# Shaping a nanobody against 4-carboxymuconolactone decarboxylase

The target, 4-carboxymuconolactone decarboxylase from Streptomycetaceae: MHTFGDSWTRTALSTHDRSLVSVAIAATLGAFEPLRGQLRIALNNGVTRDEIVDLFIHLAAYAGAARAFETYQVALSVFAENTSSNPVESA

The starting nanobody: QVQLQESGGGLVQPGGSLRLSCAASGFISKETRMRWYRQAPGEEREFVAFIFDLFGYINYADSVKGRFTISRDNGKNTLYLQMNSLKPEDTAVYFCVARLGLRPGSWGQGTQVTVSS

The predicted pose of the binder on its target:
């Protein structure tokens, strides 16, 4: 795994915390496909759904509610990848 | 499974106001997306207003912007729609909808709003 390779070998931030930072950056930038990838990586690294939801609540306060909601829809779709239920309707 | 009950509909003159309420029988968290829809006879249901309390995010259909206001009572199980400057074209049955995550939405029974002279 060589995504931003030098930063990921450092230990002052855990892999879990770096995953949250990566999700926050992608969400703030509105980079939907990179965000989708970072969310999958975060879940694989043990970040929980509740932690991701708290991240988006925090993001709404600092990057704006519209941007947070827009990118939160990506998180809902990633959470649902193991289900056949109806897709999330966008606002 | 939450149950929703709308109230506050009625007959009102053009230019008048009504306040609709939607009471939920179960818990409604801030993660629950709440919407108002309306349906005139013989027409498809039309989006009216949306609130997502978790982020403080509100959105309206263009046809009602500036006239209608959606709100929730401070974490209580009640959704409101304040309707001002009502027009005959606002005549419809109004439904509230609650959706948690990717589950199918729960719909109320509807309340009739009639705007006529």
């Amino acid at each position: 795994m060589h995504t931003f390779g030098d930063s990921w070998t450092r230990t002052a931030l855990s892999t879990h915390d770096r995953s949250l930072v990566s999700v926050a950056i992608a969400a703030t930038l509105g980079a939907f496909e990179p965000l989708r990838g970072q969310l999958r990586i975060a879940l694989n690294n043990g970040v929980t759904r509740d932690e991701i939801v708290d991240l988006f609540i925090h993001l709404a306060a600092y990057a704006g509610a519209a941007r947070a909601f827009e990118t939160y829809q990506v998180a809902l779709s990633v959470f649902a990848e193991n289900t056949s239920s109806n897709p999330v309707e966008s606002a | 499974q939450v149950q929703l009950q709308e109230s506050g509909g009625g007959l009102v003159q053009p230019g008048g106001s009504l306040r609709l309420s939607c009471a939920a029988s179960g818990f409604i968290s801030k993660e629950t997306r709440m919407r108002w829809y309306r349906q005139a006879p013989g027409e498809e249901r039309e989006f009216v207003a949306f609130i997502f309390d978790l982020f403080g995010y509100i959105n309206y259909a263009d046809s009602v912007k500036g006239r209608f206001t959606i709100s929730r009572d401070n974490g209580k199980n009640t959704l409101y729609l304040q309707m001002n400057s009502l027009k005959p074209e606002d005549t419809a049955v109004y439904f509230c909808v609650a959706r948690l995550g990717l589950r199918p939405g729960s719909w109320g029974q509807g309340t009739q709003v009639t705007v006529s002279s």

The site is a largely hydrophobic, helical surface around the target's Phe69. The nanobody meets it with Phe50, Phe52, Leu54, Phe55 and Tyr57 of its CDR2 loop, joined by Arg33 of CDR1 and Leu102 of CDR3. Its Glu31, also in CDR1, forms a salt bridge with target Arg49. Numbering is sequential along each chain and follows no antibody scheme.

All structures and outcomes here are computed predictions, with nothing measured in a lab. Each mutant is compared with the parent sequence, the best design so far, and its swaps carry forward only where stated.

## R35V and F52I

This pair is predicted to impair binding severely. In the parent sequence, Phe52 lies against target Phe69 and Tyr72, while Arg35 in CDR1 has no stable contact. Isoleucine lacks a flat face to offer those rings, a plausible cost, but the mutant cannot be placed reliably and either swap could be responsible.

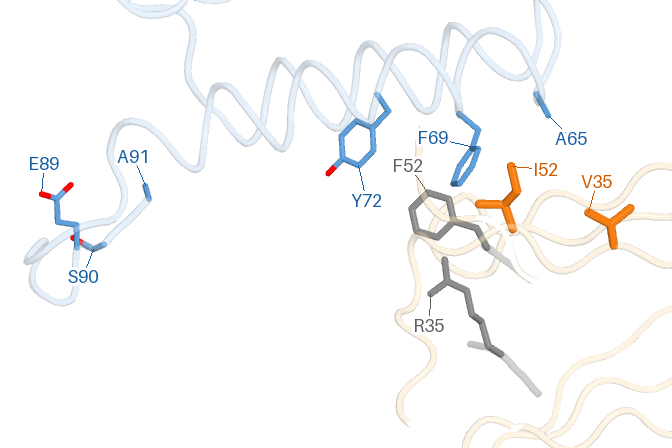
F52I and R35V near target Phe69 and Tyr72, with old side chains in gray, new ones in orange and target residues in blue. Dashes in these pictures mark polar contacts in a single prediction; only those that persist from model to model count as bonds in the text.

## E31G and Y57W

By the model, this mutant is far less likely to bind. Glycine removes the charge that pairs with target Arg49, and tryptophan may be too bulky where Tyr57 meets target Ala65, Ala66 and Phe69. No dependable complex emerges to distinguish these explanations.

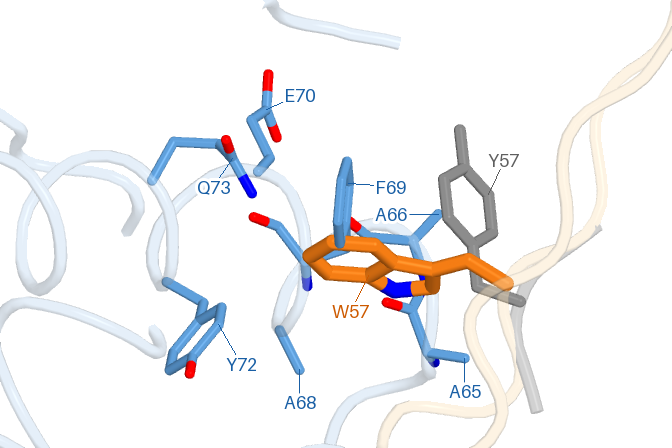
Y57W overlaid on the parent pose, beside target Ala65, Ala66 and Phe69.

## R33M and L102G

These swaps are predicted to be tolerated, with no clear gain, so the parent sequence stays. Methionine rests on target Phe69 as arginine does, while glycine gives up Leu102's contact with target Leu76. That contact may be dispensable, or Met33 may offset its loss.

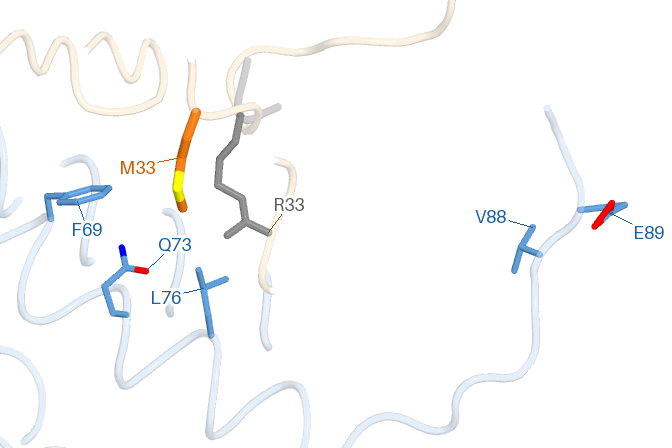
R33M with target Phe69, Gln73 and Leu76.

## R35Y, L54I and Y57R

The combination is expected to hurt badly. In the parent sequence, Leu54 touches target Ile57, Tyr57 covers a nonpolar patch, and Arg35 has no steady partner. Putting arginine's charge on that patch is probably unfavorable, though the mutant's placement is too uncertain to show it.

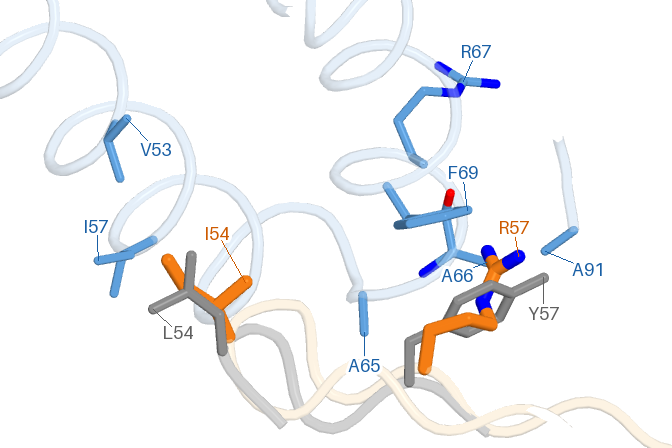
Y57R and L54I overlaid on the parent pose, near target Ile57, Ala65, Ala66 and Phe69.

## R33E and R99Q

Together these are predicted to improve binding greatly, and the mutant becomes the parent sequence. The contacts do not explain why: Glu33 still leans on target Phe69, and position 99 in CDR3 makes no lasting contact before or after. Removing positive charge may suit a target that is acidic overall, but neither swap can be credited alone.

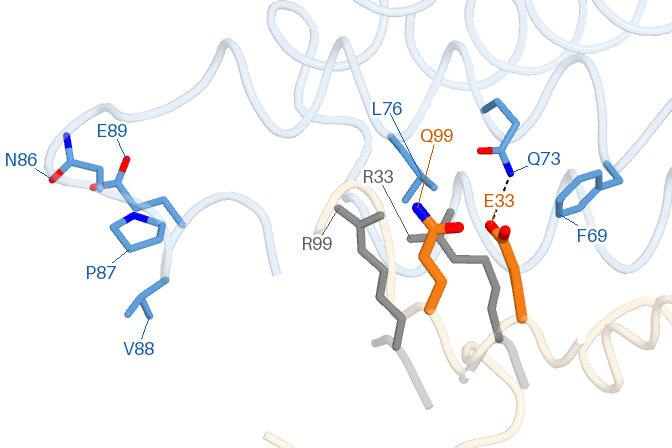
R33E and R99Q with target Phe69, Gln73 and Leu76.

## E33Q, D53E and G56A

This set is predicted to be advantageous, and all three swaps enter the parent sequence. Gln33 keeps the contact with target Phe69, so a negative charge appears unnecessary there. Positions 53 and 56 in CDR2 have no steady target contact in either form. Alanine might stiffen the loop beside Phe55, although the contacts leave the gain unexplained.

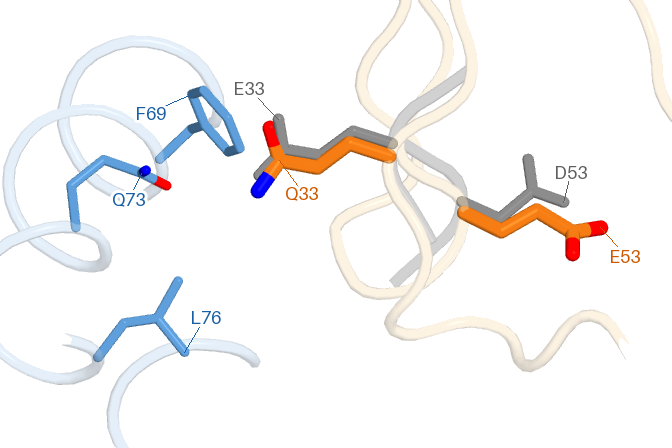
E33Q and D53E with target Phe69, Gln73 and Leu76.

## E31L and F50V

The model finds this mutant much less likely to bind. The salt bridge to target Arg49 disappears, and Leu31 only grazes target Val53, Tyr72 and Ala91. Val50 scarcely reaches target Phe69, against which the larger Phe50 sits. Both losses may contribute.

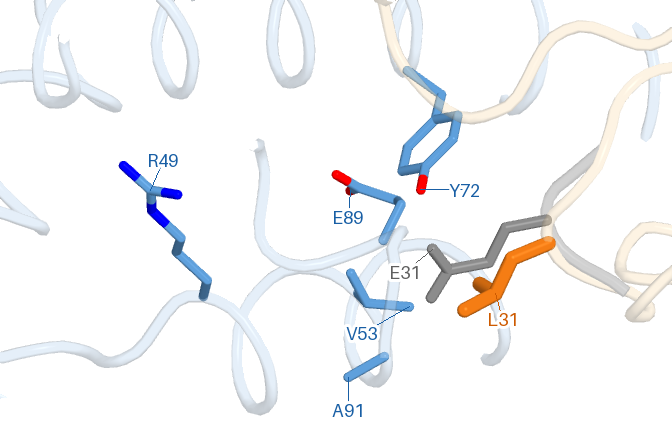
E31L near target Arg49, Val53 and Tyr72.

## F50V, F55W and G101Y

These swaps are predicted to be highly damaging. In the parent sequence, Phe55 nestles among target Phe56, Ile57, Ala60, Ala68, Phe69 and Tyr72, a pocket that tryptophan may overfill. Valine also removes a ring from beside target Phe69, and tyrosine adds bulk where Gly101 of CDR3 brushes target Leu76. No reliable arrangement is found for the mutant.

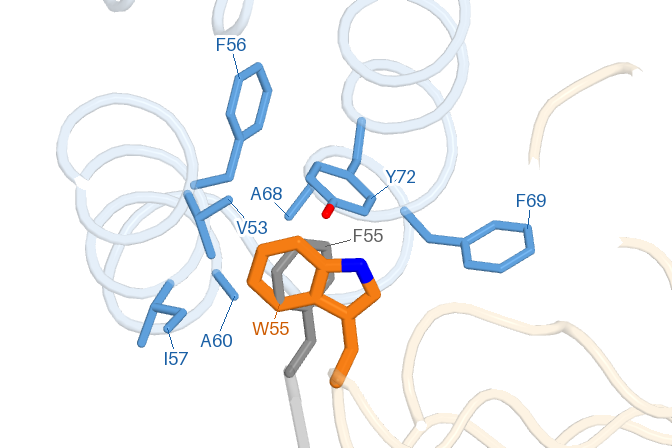
F55W among target Phe56, Ile57, Ala60, Ala68, Phe69 and Tyr72.

## F52Y, L54I and G101S

This trio is expected to hurt greatly. Tyrosine adds a hydroxyl to the ring that meets target Phe69 and Tyr72, isoleucine shifts the branching next to target Ile57, and serine restricts a flexible backbone position. The mutant's contacts are uncertain, but such a cost from conservative swaps suggests that exact shape matters.

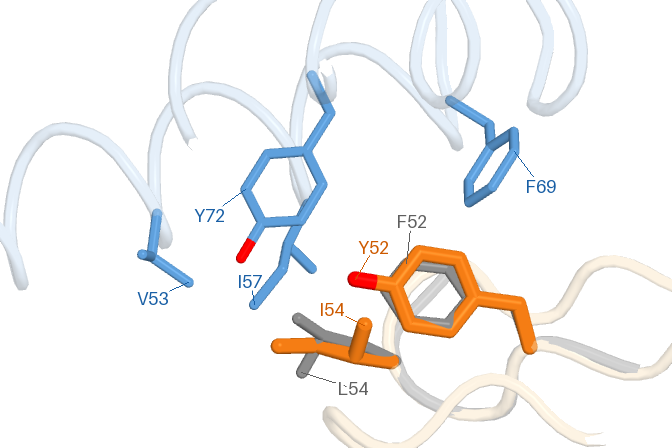
F52Y and L54I overlaid on the parent pose, with target Val53, Ile57, Phe69 and Tyr72.

## Q33I and P104S

The pair is predicted to impair binding. Ile33 retains the contact with target Phe69, and position 104 in CDR3 has no steady contact either way, so the interface offers no clear cause. Isoleucine's branching or the loss of proline's rigidity could alter the loops.

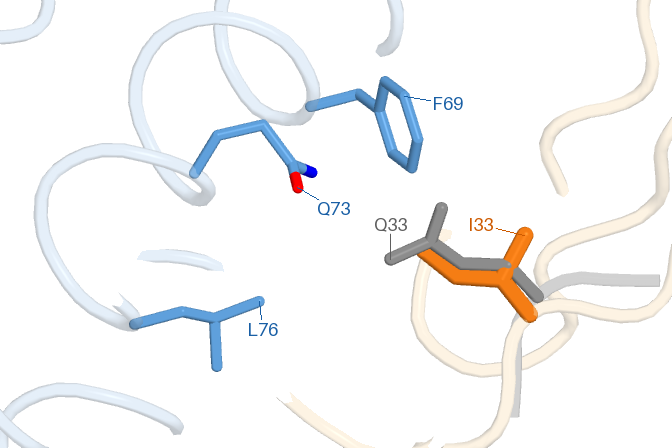
Q33I beside target Phe69, Gln73 and Leu76.

## L54I, G101D and L102M

Binding becomes far less likely, by the model, and the nanobody docks differently. Residue 54 moves from target Ile57 to Phe69, and residue 101 skims target Ala61 instead of Leu76. Met102 leaves target Leu76 and Ser77 to lie against Tyr62, forming a hydrogen bond between its backbone and that of Ala61. These new contacts apparently do not compensate for the original fit.

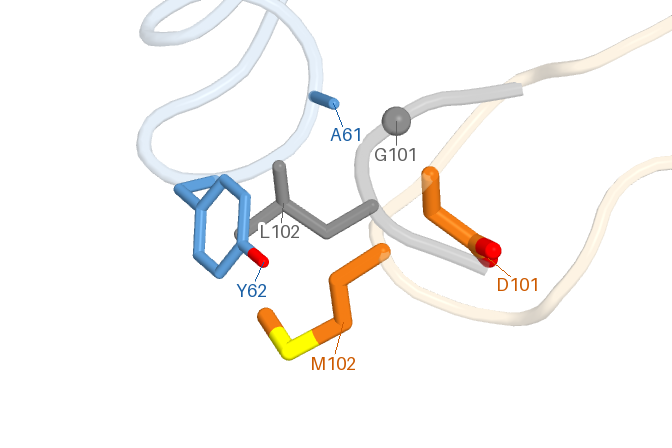
L102M and G101D near target Ala61 and Tyr62, with the parent nanobody overlaid on the new pose.

## Q33P and E53A

These swaps are predicted to impair binding sharply. Pro33 still meets target Phe69, position 53 remains without a steady partner, and the nanobody's Gln99 even gains a hydrogen bond to target Gln73. The contacts do not account for the loss, which might reflect backbone strain from proline or the removal of Glu53's charge.

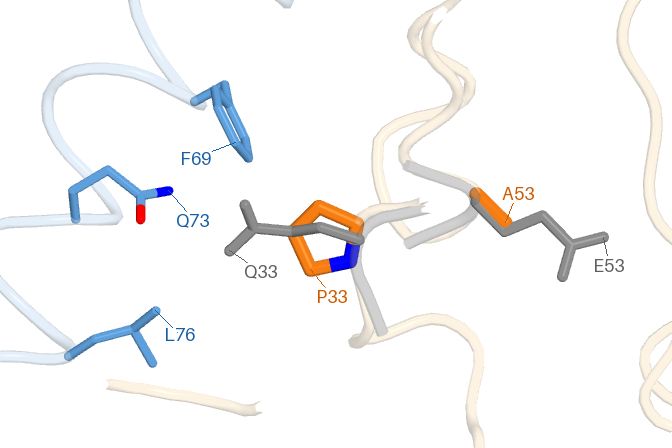
Q33P and E53A with target Phe69, Gln73 and Leu76.

## R35K and F55P

This mutant is much less likely to bind, by the model, and has no convincing placement. Lysine preserves the charge of Arg35, which only brushes target Phe69 in the current parent sequence. Proline is the likelier cause, since it removes the pocket-filling ring and constrains the CDR2 backbone.

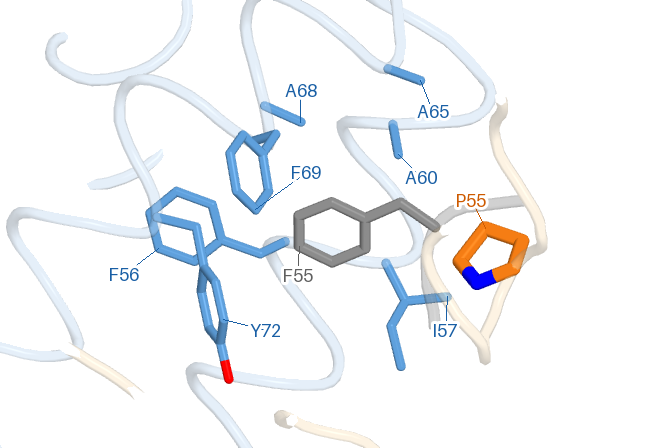
F55P overlaid on the parent pose, among target Phe56, Ile57, Phe69 and Tyr72.

## L54S and G101K

Taken together, the swaps are predicted to be very damaging. Small, polar serine would poorly replace leucine against target Ile57, while lysine would put a long, charged chain near target Leu76. Both readings rest on the parent structure, because the mutant's is unreliable.

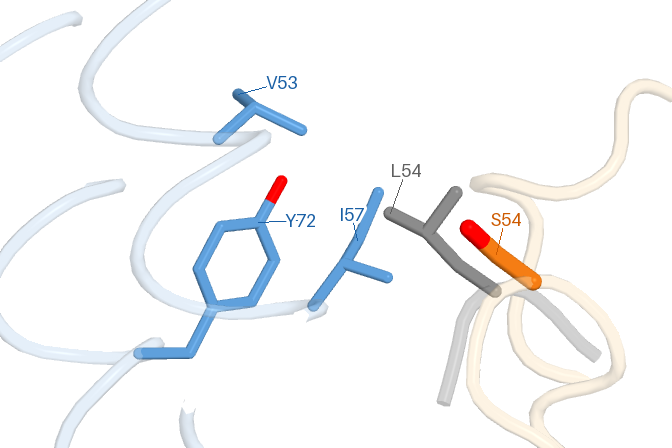
L54S overlaid on the parent pose, near target Val53, Ile57 and Tyr72.

## F50Y, F55E and L102M

The combination is expected to hurt severely, and no trustworthy complex results. Burying glutamate in the nonpolar pocket occupied by Phe55 would strip water from a charge, probably at high cost. The milder changes facing target Phe69, at position 50, and target Leu76 and Ser77, at position 102, cannot be judged separately.

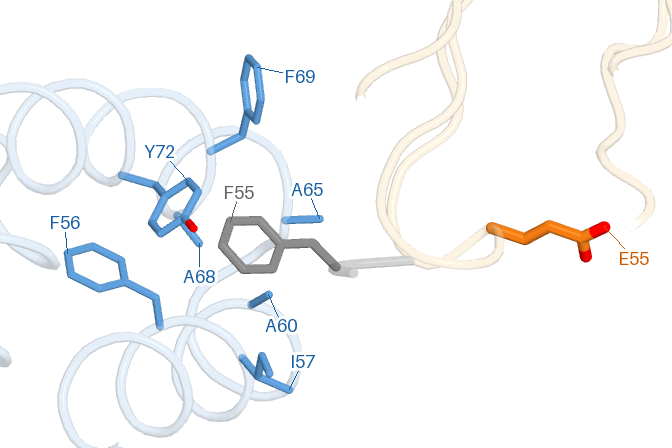
F55E overlaid on the parent pose, among target Phe56, Ile57, Phe69 and Tyr72.

## I28T, Q33I and Y57F

This set is predicted to impair binding greatly, leaving the docking uncertain. Ile28 in CDR1 has no stable target contact but may support its loop, and isoleucine again replaces the glutamine facing target Phe69. Phenylalanine keeps the ring that covers target Ala65, Ala66 and Phe69 but lacks the hydroxyl, whose own importance remains unresolved.

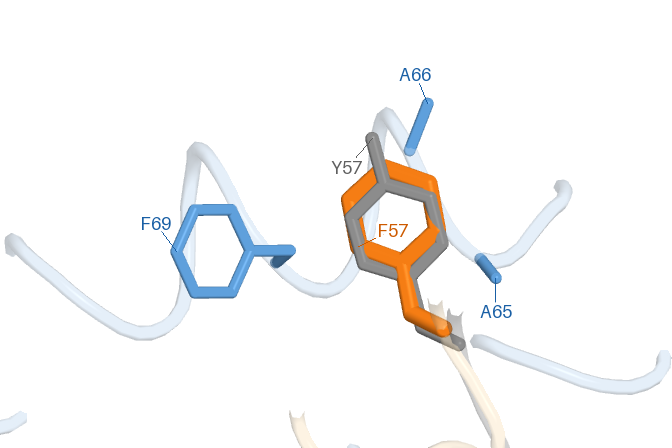
Y57F with target Ala65, Ala66 and Phe69.

## E31L, Y57W and G101L

The model rates this mutant far less likely to bind and cannot position it with confidence. Leucine at 31 cannot form the salt bridge with target Arg49. Larger residues at 57 and 101 may also crowd the target near Ala65 and Leu76, respectively.

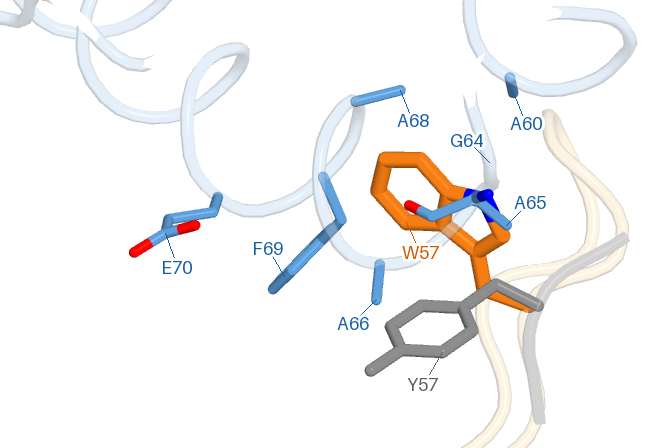
Y57W overlaid on the parent pose, near target Ala65, Ala66, Ala68 and Phe69.

## What the target asks of a binder

The best design overall carries R33Q, D53E, G56A and R99Q relative to the start: QVQLQESGGGLVQPGGSLRLSCAASGFISKETQMRWYRQAPGEEREFVAFIFELFAYINYADSVKGRFTISRDNGKNTLYLQMNSLKPEDTAVYFCVAQLGLRPGSWGQGTQVTVSS

It is predicted to be far more likely to bind than the starting nanobody, with a moderately confident interface and nearly the same contacts.

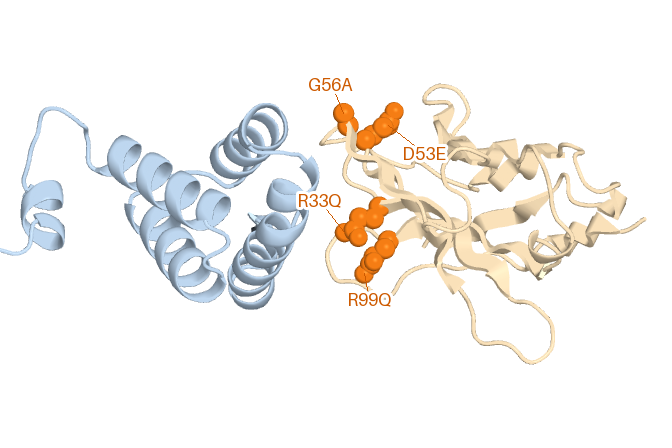
The final complex, with the target in pale blue, the nanobody in pale orange and side chains that differ from the start as orange spheres.

The predictions favor a closely fitted, hydrophobic CDR2. Phe55 fills the helical pocket, Phe50, Phe52 and Tyr57 gather around target Phe69, and Leu54 covers target Ile57. They also favor keeping acidic Glu31 opposite target Arg49. Leu102 adds contact with target Leu76 and Ser77 but may be less essential.

Room for improvement appears to lie around this core, where the favored design has neutral glutamines in place of arginines at 33 and 99, together with Glu53 and Ala56. The predictions disfavor mutants that reshape the core or add charge to it, break the salt bridge, enlarge Gly101, or put isoleucine or proline at 33. Because every mutant combines swaps, each preference at a single position remains an inference.